The target was a bacterial rhodanese-related sulfurtransferase, or possibly one domain of it.

Target sequence: MQLIEWMQEWVAKNCNGDWEHNQNFTITTIDNPGWSITVNLVDTDLEEKLFTTIDYDKSETDWYYCRVKNGRFEADGGVRNLVDMIHVFIKWAES

Starting nanobody, numbered sequentially along the chain: DVQLQASGGGSVQAGGSLRLSCVASQNLLSFYILGWYRQVPGSQRERVALIVNGRTYYAGSVEGRFTISRDNAKNSIYLQMNNLKPEDSAVYYCRARGSETYWGQGTQVTVSS

All structures and binding outcomes described here were predicted by computer rather than measured.

The first step introduced Arg55Thr in the binder's CDR2 and Arg97Lys in its CDR3. Neither arginine had known partners, because the starting design, the initial reference, could not be placed reliably on the target. The pair was predicted to impair binding. Its placement was just as uncertain, leaving no structural explanation.

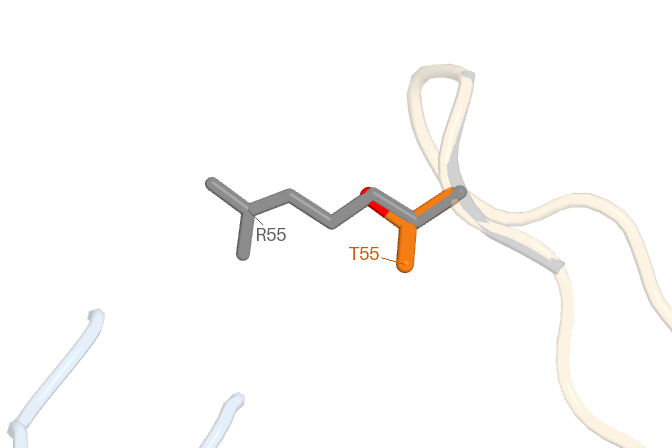
Arg55Thr, with the old binder laid onto the new pose and no target residue near enough to draw; close-ups show old side chains in gray, new ones in orange and target residues in blue. Only one of the repeated predictions is pictured each time, with dashes for its possible hydrogen bonds; some don't hold up in repeat predictions, and the text doesn't count them.

The second step combined Arg55Glu and Thr56Ser, reversing a charge and removing a methyl group at CDR2 positions whose contacts were still unknown. This variant scored below the reference and yielded no dependable pose.

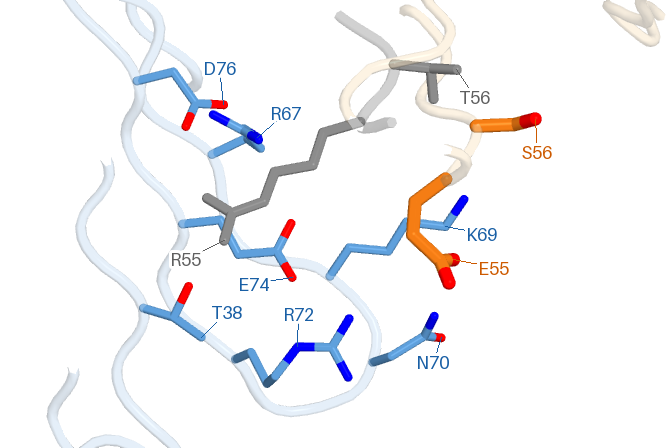
Arg55Glu and Thr56Ser, with target residues including Thr38, Arg67, Glu74 and Asp76.

Gly98Tyr and Ser99Lys next enlarged two small CDR3 residues, also without established partners. The modelled interaction got stronger, and this design became the reference. A credible pose emerged, with Tyr98 resting against the target's Asn32 and Lys99 grazing its Asn32 and Glu60. The aromatic ring may have supplied packing surface that glycine lacked, although the two mutations were not tested separately.

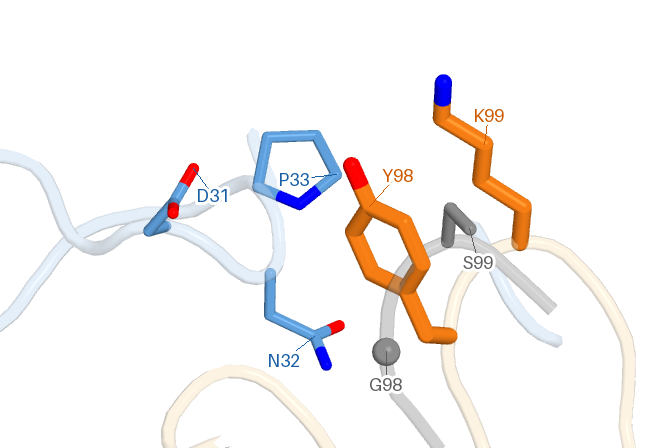
Gly98Tyr and Ser99Lys, with the target's Asp31, Asn32 and Pro33.

Step four paired Thr56Trp with Glu100Asn. Thr56 had made a backbone hydrogen bond to the target's Arg67, while Glu100 only brushed the target's Glu60. The variant scored below the reference, and its pose became uncertain. A backbone bond needs no particular side chain, but a bulky indole may have disturbed the loop that presented it.

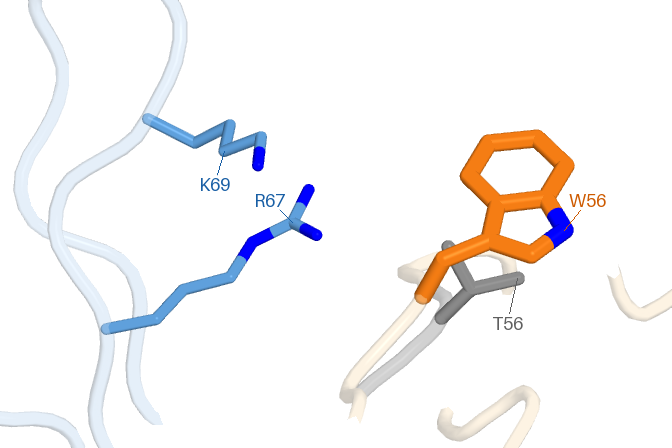
Thr56Trp, with the target's Arg67 and Lys69.

Arg55Trp and Arg95Lys altered two charged contacts. Arg55 had formed a salt bridge with the target's Asp76, hydrogen-bonded to its Ser36, Thr38 and Ile37 backbone, and lain against its Arg67 and Glu74. Arg95, in CDR3, had formed a salt bridge with the target's Asp57. Predicted binding was greatly impaired, and no reliable pose remained. Tryptophan probably could not replace arginine's charge and multiple hydrogen bond donors, while lysine kept the charge with a different reach and geometry.

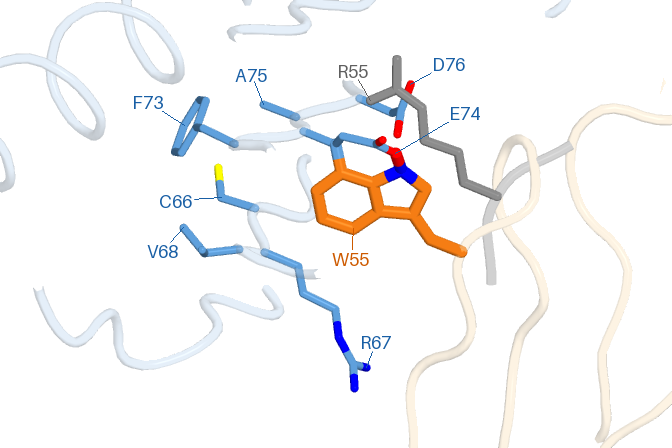
Arg55Trp, with target residues including Arg67, Glu74 and Asp76.

In step six, Tyr32Arg in CDR1 accompanied Tyr98Phe. The binder's Tyr32 had lightly touched the target's Asn32, against which Tyr98 packed. The modelled interaction weakened, and the binder's placement became doubtful. Either the added charge or the loss of the Tyr98 hydroxyl could have been responsible.

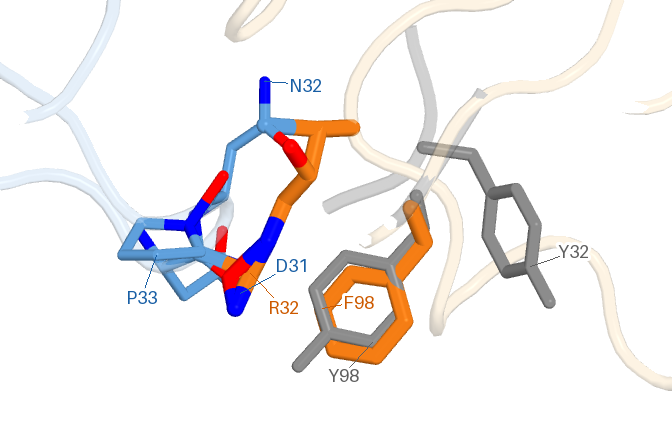
Tyr32Arg and Tyr98Phe, with the target's Asp31, Asn32 and Pro33.

Arg55Tyr and Glu100Tyr then put aromatic rings in place of the arginine bridging to the target's Asp76 and the glutamate skimming its Glu60. The result scored far below the reference, without a trustworthy pose. Since Glu100 had made so little contact, loss of the polar network around Arg55 was the likelier cause.

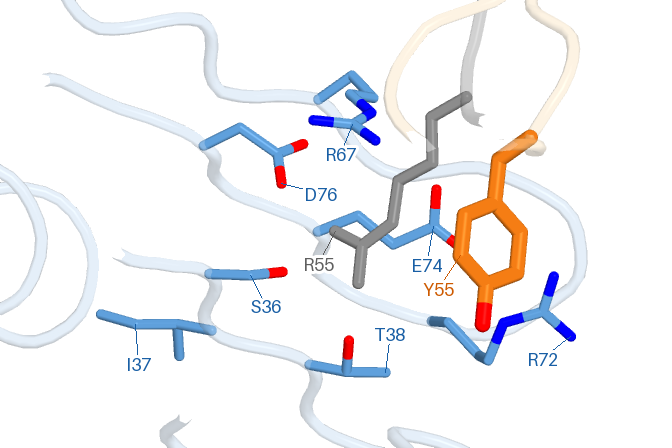
Arg55Tyr, with target residues including Ser36, Thr38, Glu74 and Asp76.

Step eight made Tyr57Gln in CDR2 and Thr101His in CDR3. Tyr57 had covered the target's Tyr65, Cys66 and Arg67 and hydrogen-bonded to its Asp76; Thr101 had hydrogen-bonded to the target's Glu60. The mutations were predicted to impair binding severely, and the pose was no longer dependable. Glutamine offered polar groups but no broad ring to lay across the target's strand, a plausible part of the loss.

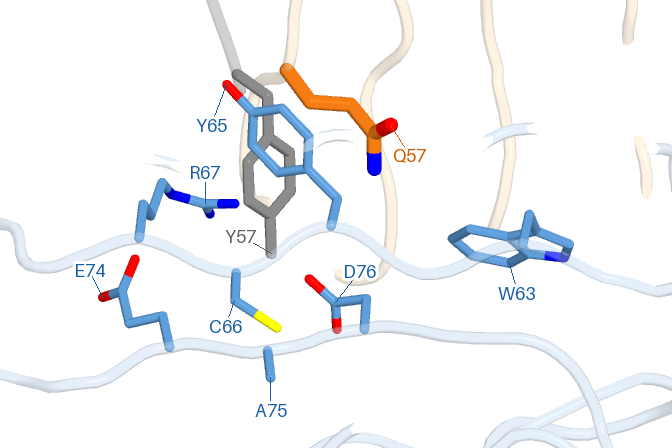
Tyr57Gln, with target residues including Tyr65, Cys66, Arg67 and Asp76.

Asn53Asp, in CDR2, was tried with Arg55Tyr. Asn53 had contacted the target's Ile30 and, like Arg55, engaged its Ser36 and Asp76. The modelled interaction became much weaker, with no settled placement. Removing one positive charge and adding a negative one beside the target's Asp76 probably turned attraction into repulsion.

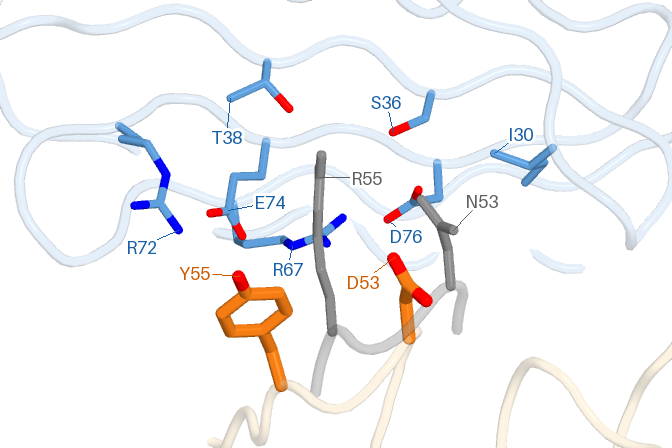
Arg55Tyr and Asn53Asp, with target residues including Ile30, Ser36 and Asp76.

Step ten joined Arg55Tyr to Tyr57His, changing two residues that had both contacted the target's Arg67 and Asp76. It scored well below the reference and could not be positioned reliably. Histidine's smaller ring may have packed less well, but every variant containing Arg55Tyr had fared similarly, so its own effect was unclear.

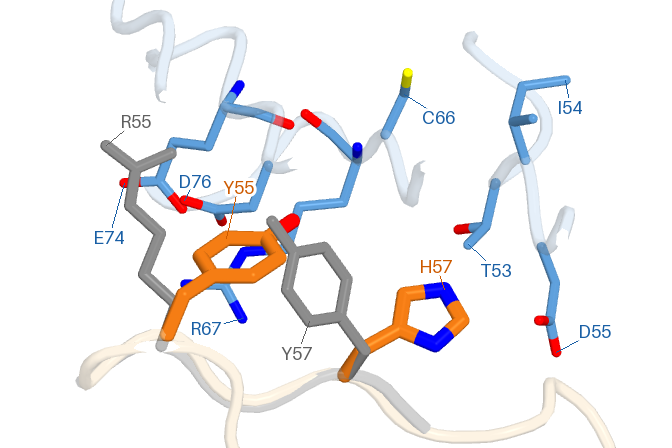
Arg55Tyr and Tyr57His, laid onto the earlier design's pose, with target residues including Thr53, Arg67, Glu74 and Asp76.

Thr56Ile and Arg97Leu introduced two aliphatic side chains. Thr56 had bonded through its backbone to the target's Arg67. Arg97 had formed a salt bridge with the target's Asp57, made a backbone hydrogen bond to its Asn32, and lain along its Glu60 and Trp63. The pair was predicted to impair binding and left the pose in doubt. Leucine may have been a poor substitute for arginine's flat guanidinium group against the tryptophan, though the change at position 56 could also have mattered.

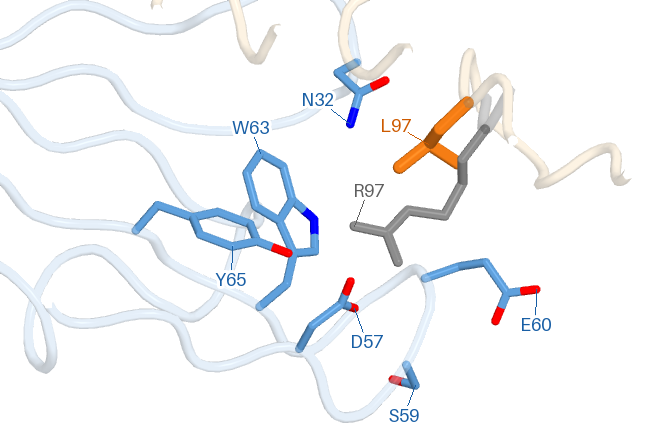
Arg97Leu, with target residues including Asp57, Glu60 and Trp63.

Step twelve made Ser30Arg and Tyr32Leu in CDR1, where Ser30 had no persistent partner and Tyr32 only grazed the target's Asn32. This design scored above the reference and replaced it. Arg30 formed a salt bridge with the target's Asp31, and Leu32 nestled against its Ile30 and Asn32. Tyr98 gained a hydrogen bond to the same Asp31, while Asn53 lost its bond to the target's Ser36. Complementary charge and a compact hydrophobic contact may both have helped.

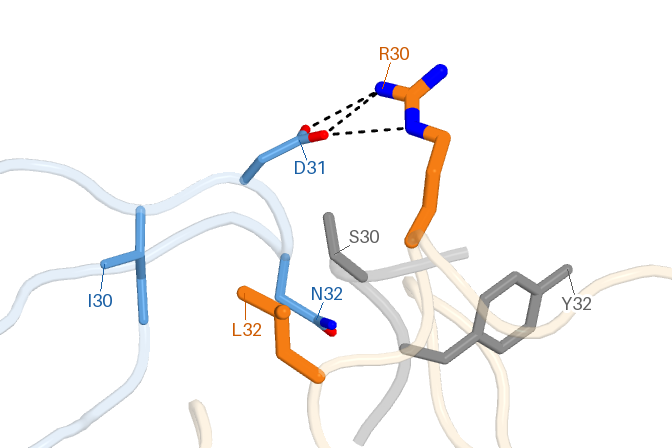
Tyr32Leu and Ser30Arg, with the target's Ile30, Asp31 and Asn32.

Arg97Phe and Thr101Asn followed. In the new reference, Arg97 had bridged to the target's Asp57, bonded to its Ser59 backbone and packed against its Glu60 and Trp63. Thr101 had held that Glu60 through backbone and side-chain hydrogen bonds. The mutations were predicted to improve binding, and both were carried forward.

Phe97 lay against the target's Asn32, Glu60 and Trp63, Asn101 kept only the backbone bond, and Leu32 reached the target's Trp63. Arg30 lost its salt bridge, and the binder's Val52 lost contact with the target's Asp76. Aromatic packing apparently could compensate for the charge at position 97, although Asn101 may have shared the credit.

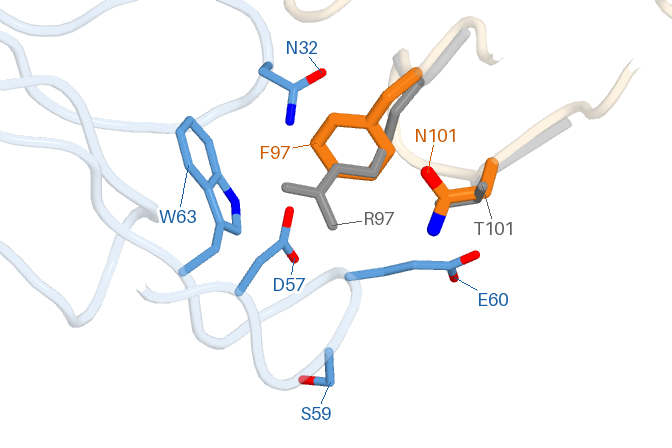
Arg97Phe and Thr101Asn, with target residues including Asn32, Asp57, Glu60 and Trp63.

Step fourteen combined Leu29Ser, at a CDR1 position with no lasting target contact, and Glu100Lys, at the fringe of the target's Glu60. The modelled interaction strengthened, making this the reference. Neither new residue made a substantial contact. Lys99 gained a backbone-to-backbone hydrogen bond with the target's Asn32, and Val52 returned to its Asp76, while Leu32 and Phe97 moved off the target's Asn32 and Leu32 also left its Trp63. Reversing a negative charge near an acidic surface may have helped, but direct contacts did not explain the gain.

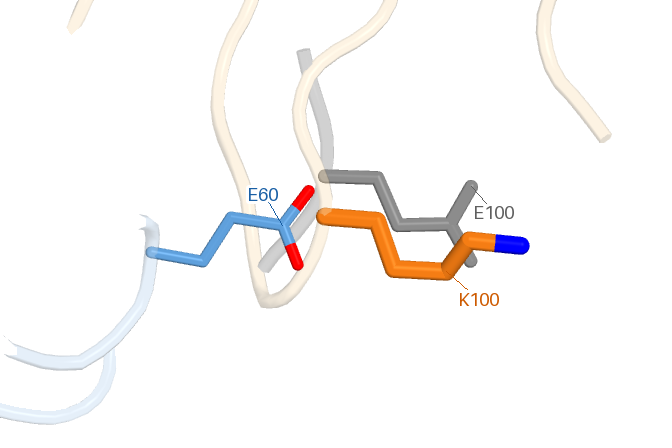
Glu100Lys, with the target's Glu60.

Leu32Tyr and Lys100Thr then replaced the leucine resting on the target's Ile30 and the lysine just touching its Glu60. The variant scored below the reference. Yet Tyr32 packed against the target's Ile30, Asn32, Trp63 and Asp76 and hydrogen-bonded to the last of these. Thr100 bonded to the target's Glu60, and Lys99 added a backbone bond to its Asn32. These richer contacts did not account for the outcome; the lost positive charge or the cost of burying polar groups might have outweighed them.

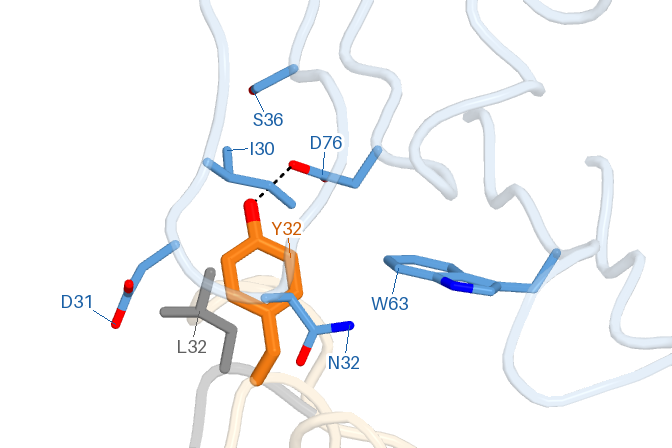
Leu32Tyr, with target residues including Ile30, Asn32, Trp63 and Asp76.

Step sixteen made Arg30His and Phe97Ser. Arg30 had been only lightly touching the target's Asp31, whereas Phe97 had packed against its Glu60 and Trp63. Binding was predicted to be greatly impaired. His30 kept the faint contact, but Ser97 merely brushed the target's Asn32, and new packing of Leu32 against the target's Asp31 and Asn32 did not compensate. Uncovering the target's Trp63 was the most likely cause.

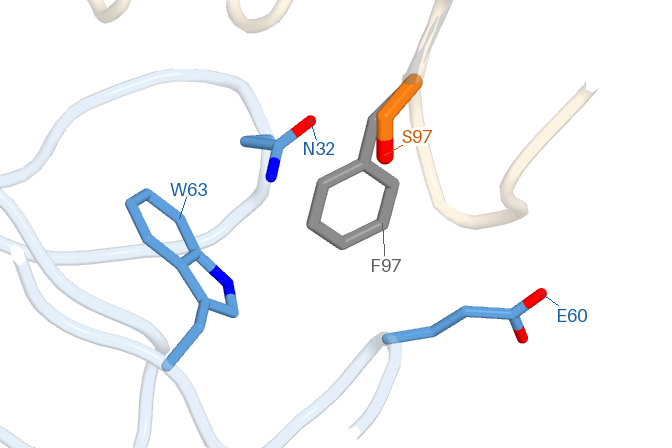
Phe97Ser, with the target's Asn32, Glu60 and Trp63.

The best design was therefore that of step fourteen, carrying Leu29Ser, Ser30Arg, Tyr32Leu, Arg97Phe, Gly98Tyr, Ser99Lys, Glu100Lys and Thr101Asn. It scored far above the start, although its predicted interface was only moderately confident.

Final sequence: DVQLQASGGGSVQAGGSLRLSCVASQNLSRFLILGWYRQVPGSQRERVALIVNGRTYYAGSVEGRFTISRDNAKNSIYLQMNNLKPEDSAVYYCRAFYKKNYWGQGTQVTVSS

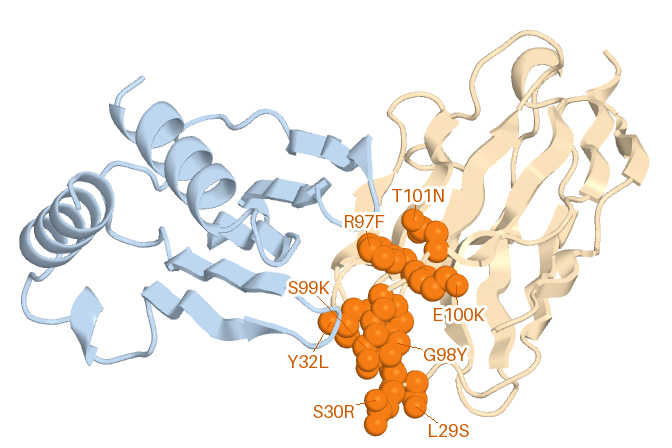
The whole final complex, with the target in pale blue, the binder in pale orange and side chains that differ from the start as orange spheres.

Overall, the predictions favored a binder that met this target's acidic residues with positive charges and hydrogen bond donors. In the final model, the binder's Arg55 paired with the target's Glu74 and Asp76, despite the nearby like charge of its Arg67. Asn53 also bonded to the target's Asp76, Arg95 paired with its Asp57, and framework Arg47 paired with its Asp55.

Exposed aromatic residues called for rings and hydrophobic side chains. The binder's Leu50, Val52 and Tyr57 covered the target's Tyr65, while Ile33 and Phe97 covered its Trp63. Toward the target's loop, Leu32 suited its Ile30, and Tyr98 supplied both packing and a hydrogen bond at its Asp31 and Asn32. Binder positions 56, 99 and 101 contributed backbone hydrogen bonds.

The predictions disfavored every variant that replaced Arg55, Thr56 or Tyr57, as well as those with an acid at binder position 53, lysine at 95, or lysine, leucine or serine at 97. Because mutations always came in pairs, these preferences remained inferences about individual positions, and extra contacts alone did not guarantee better predicted binding.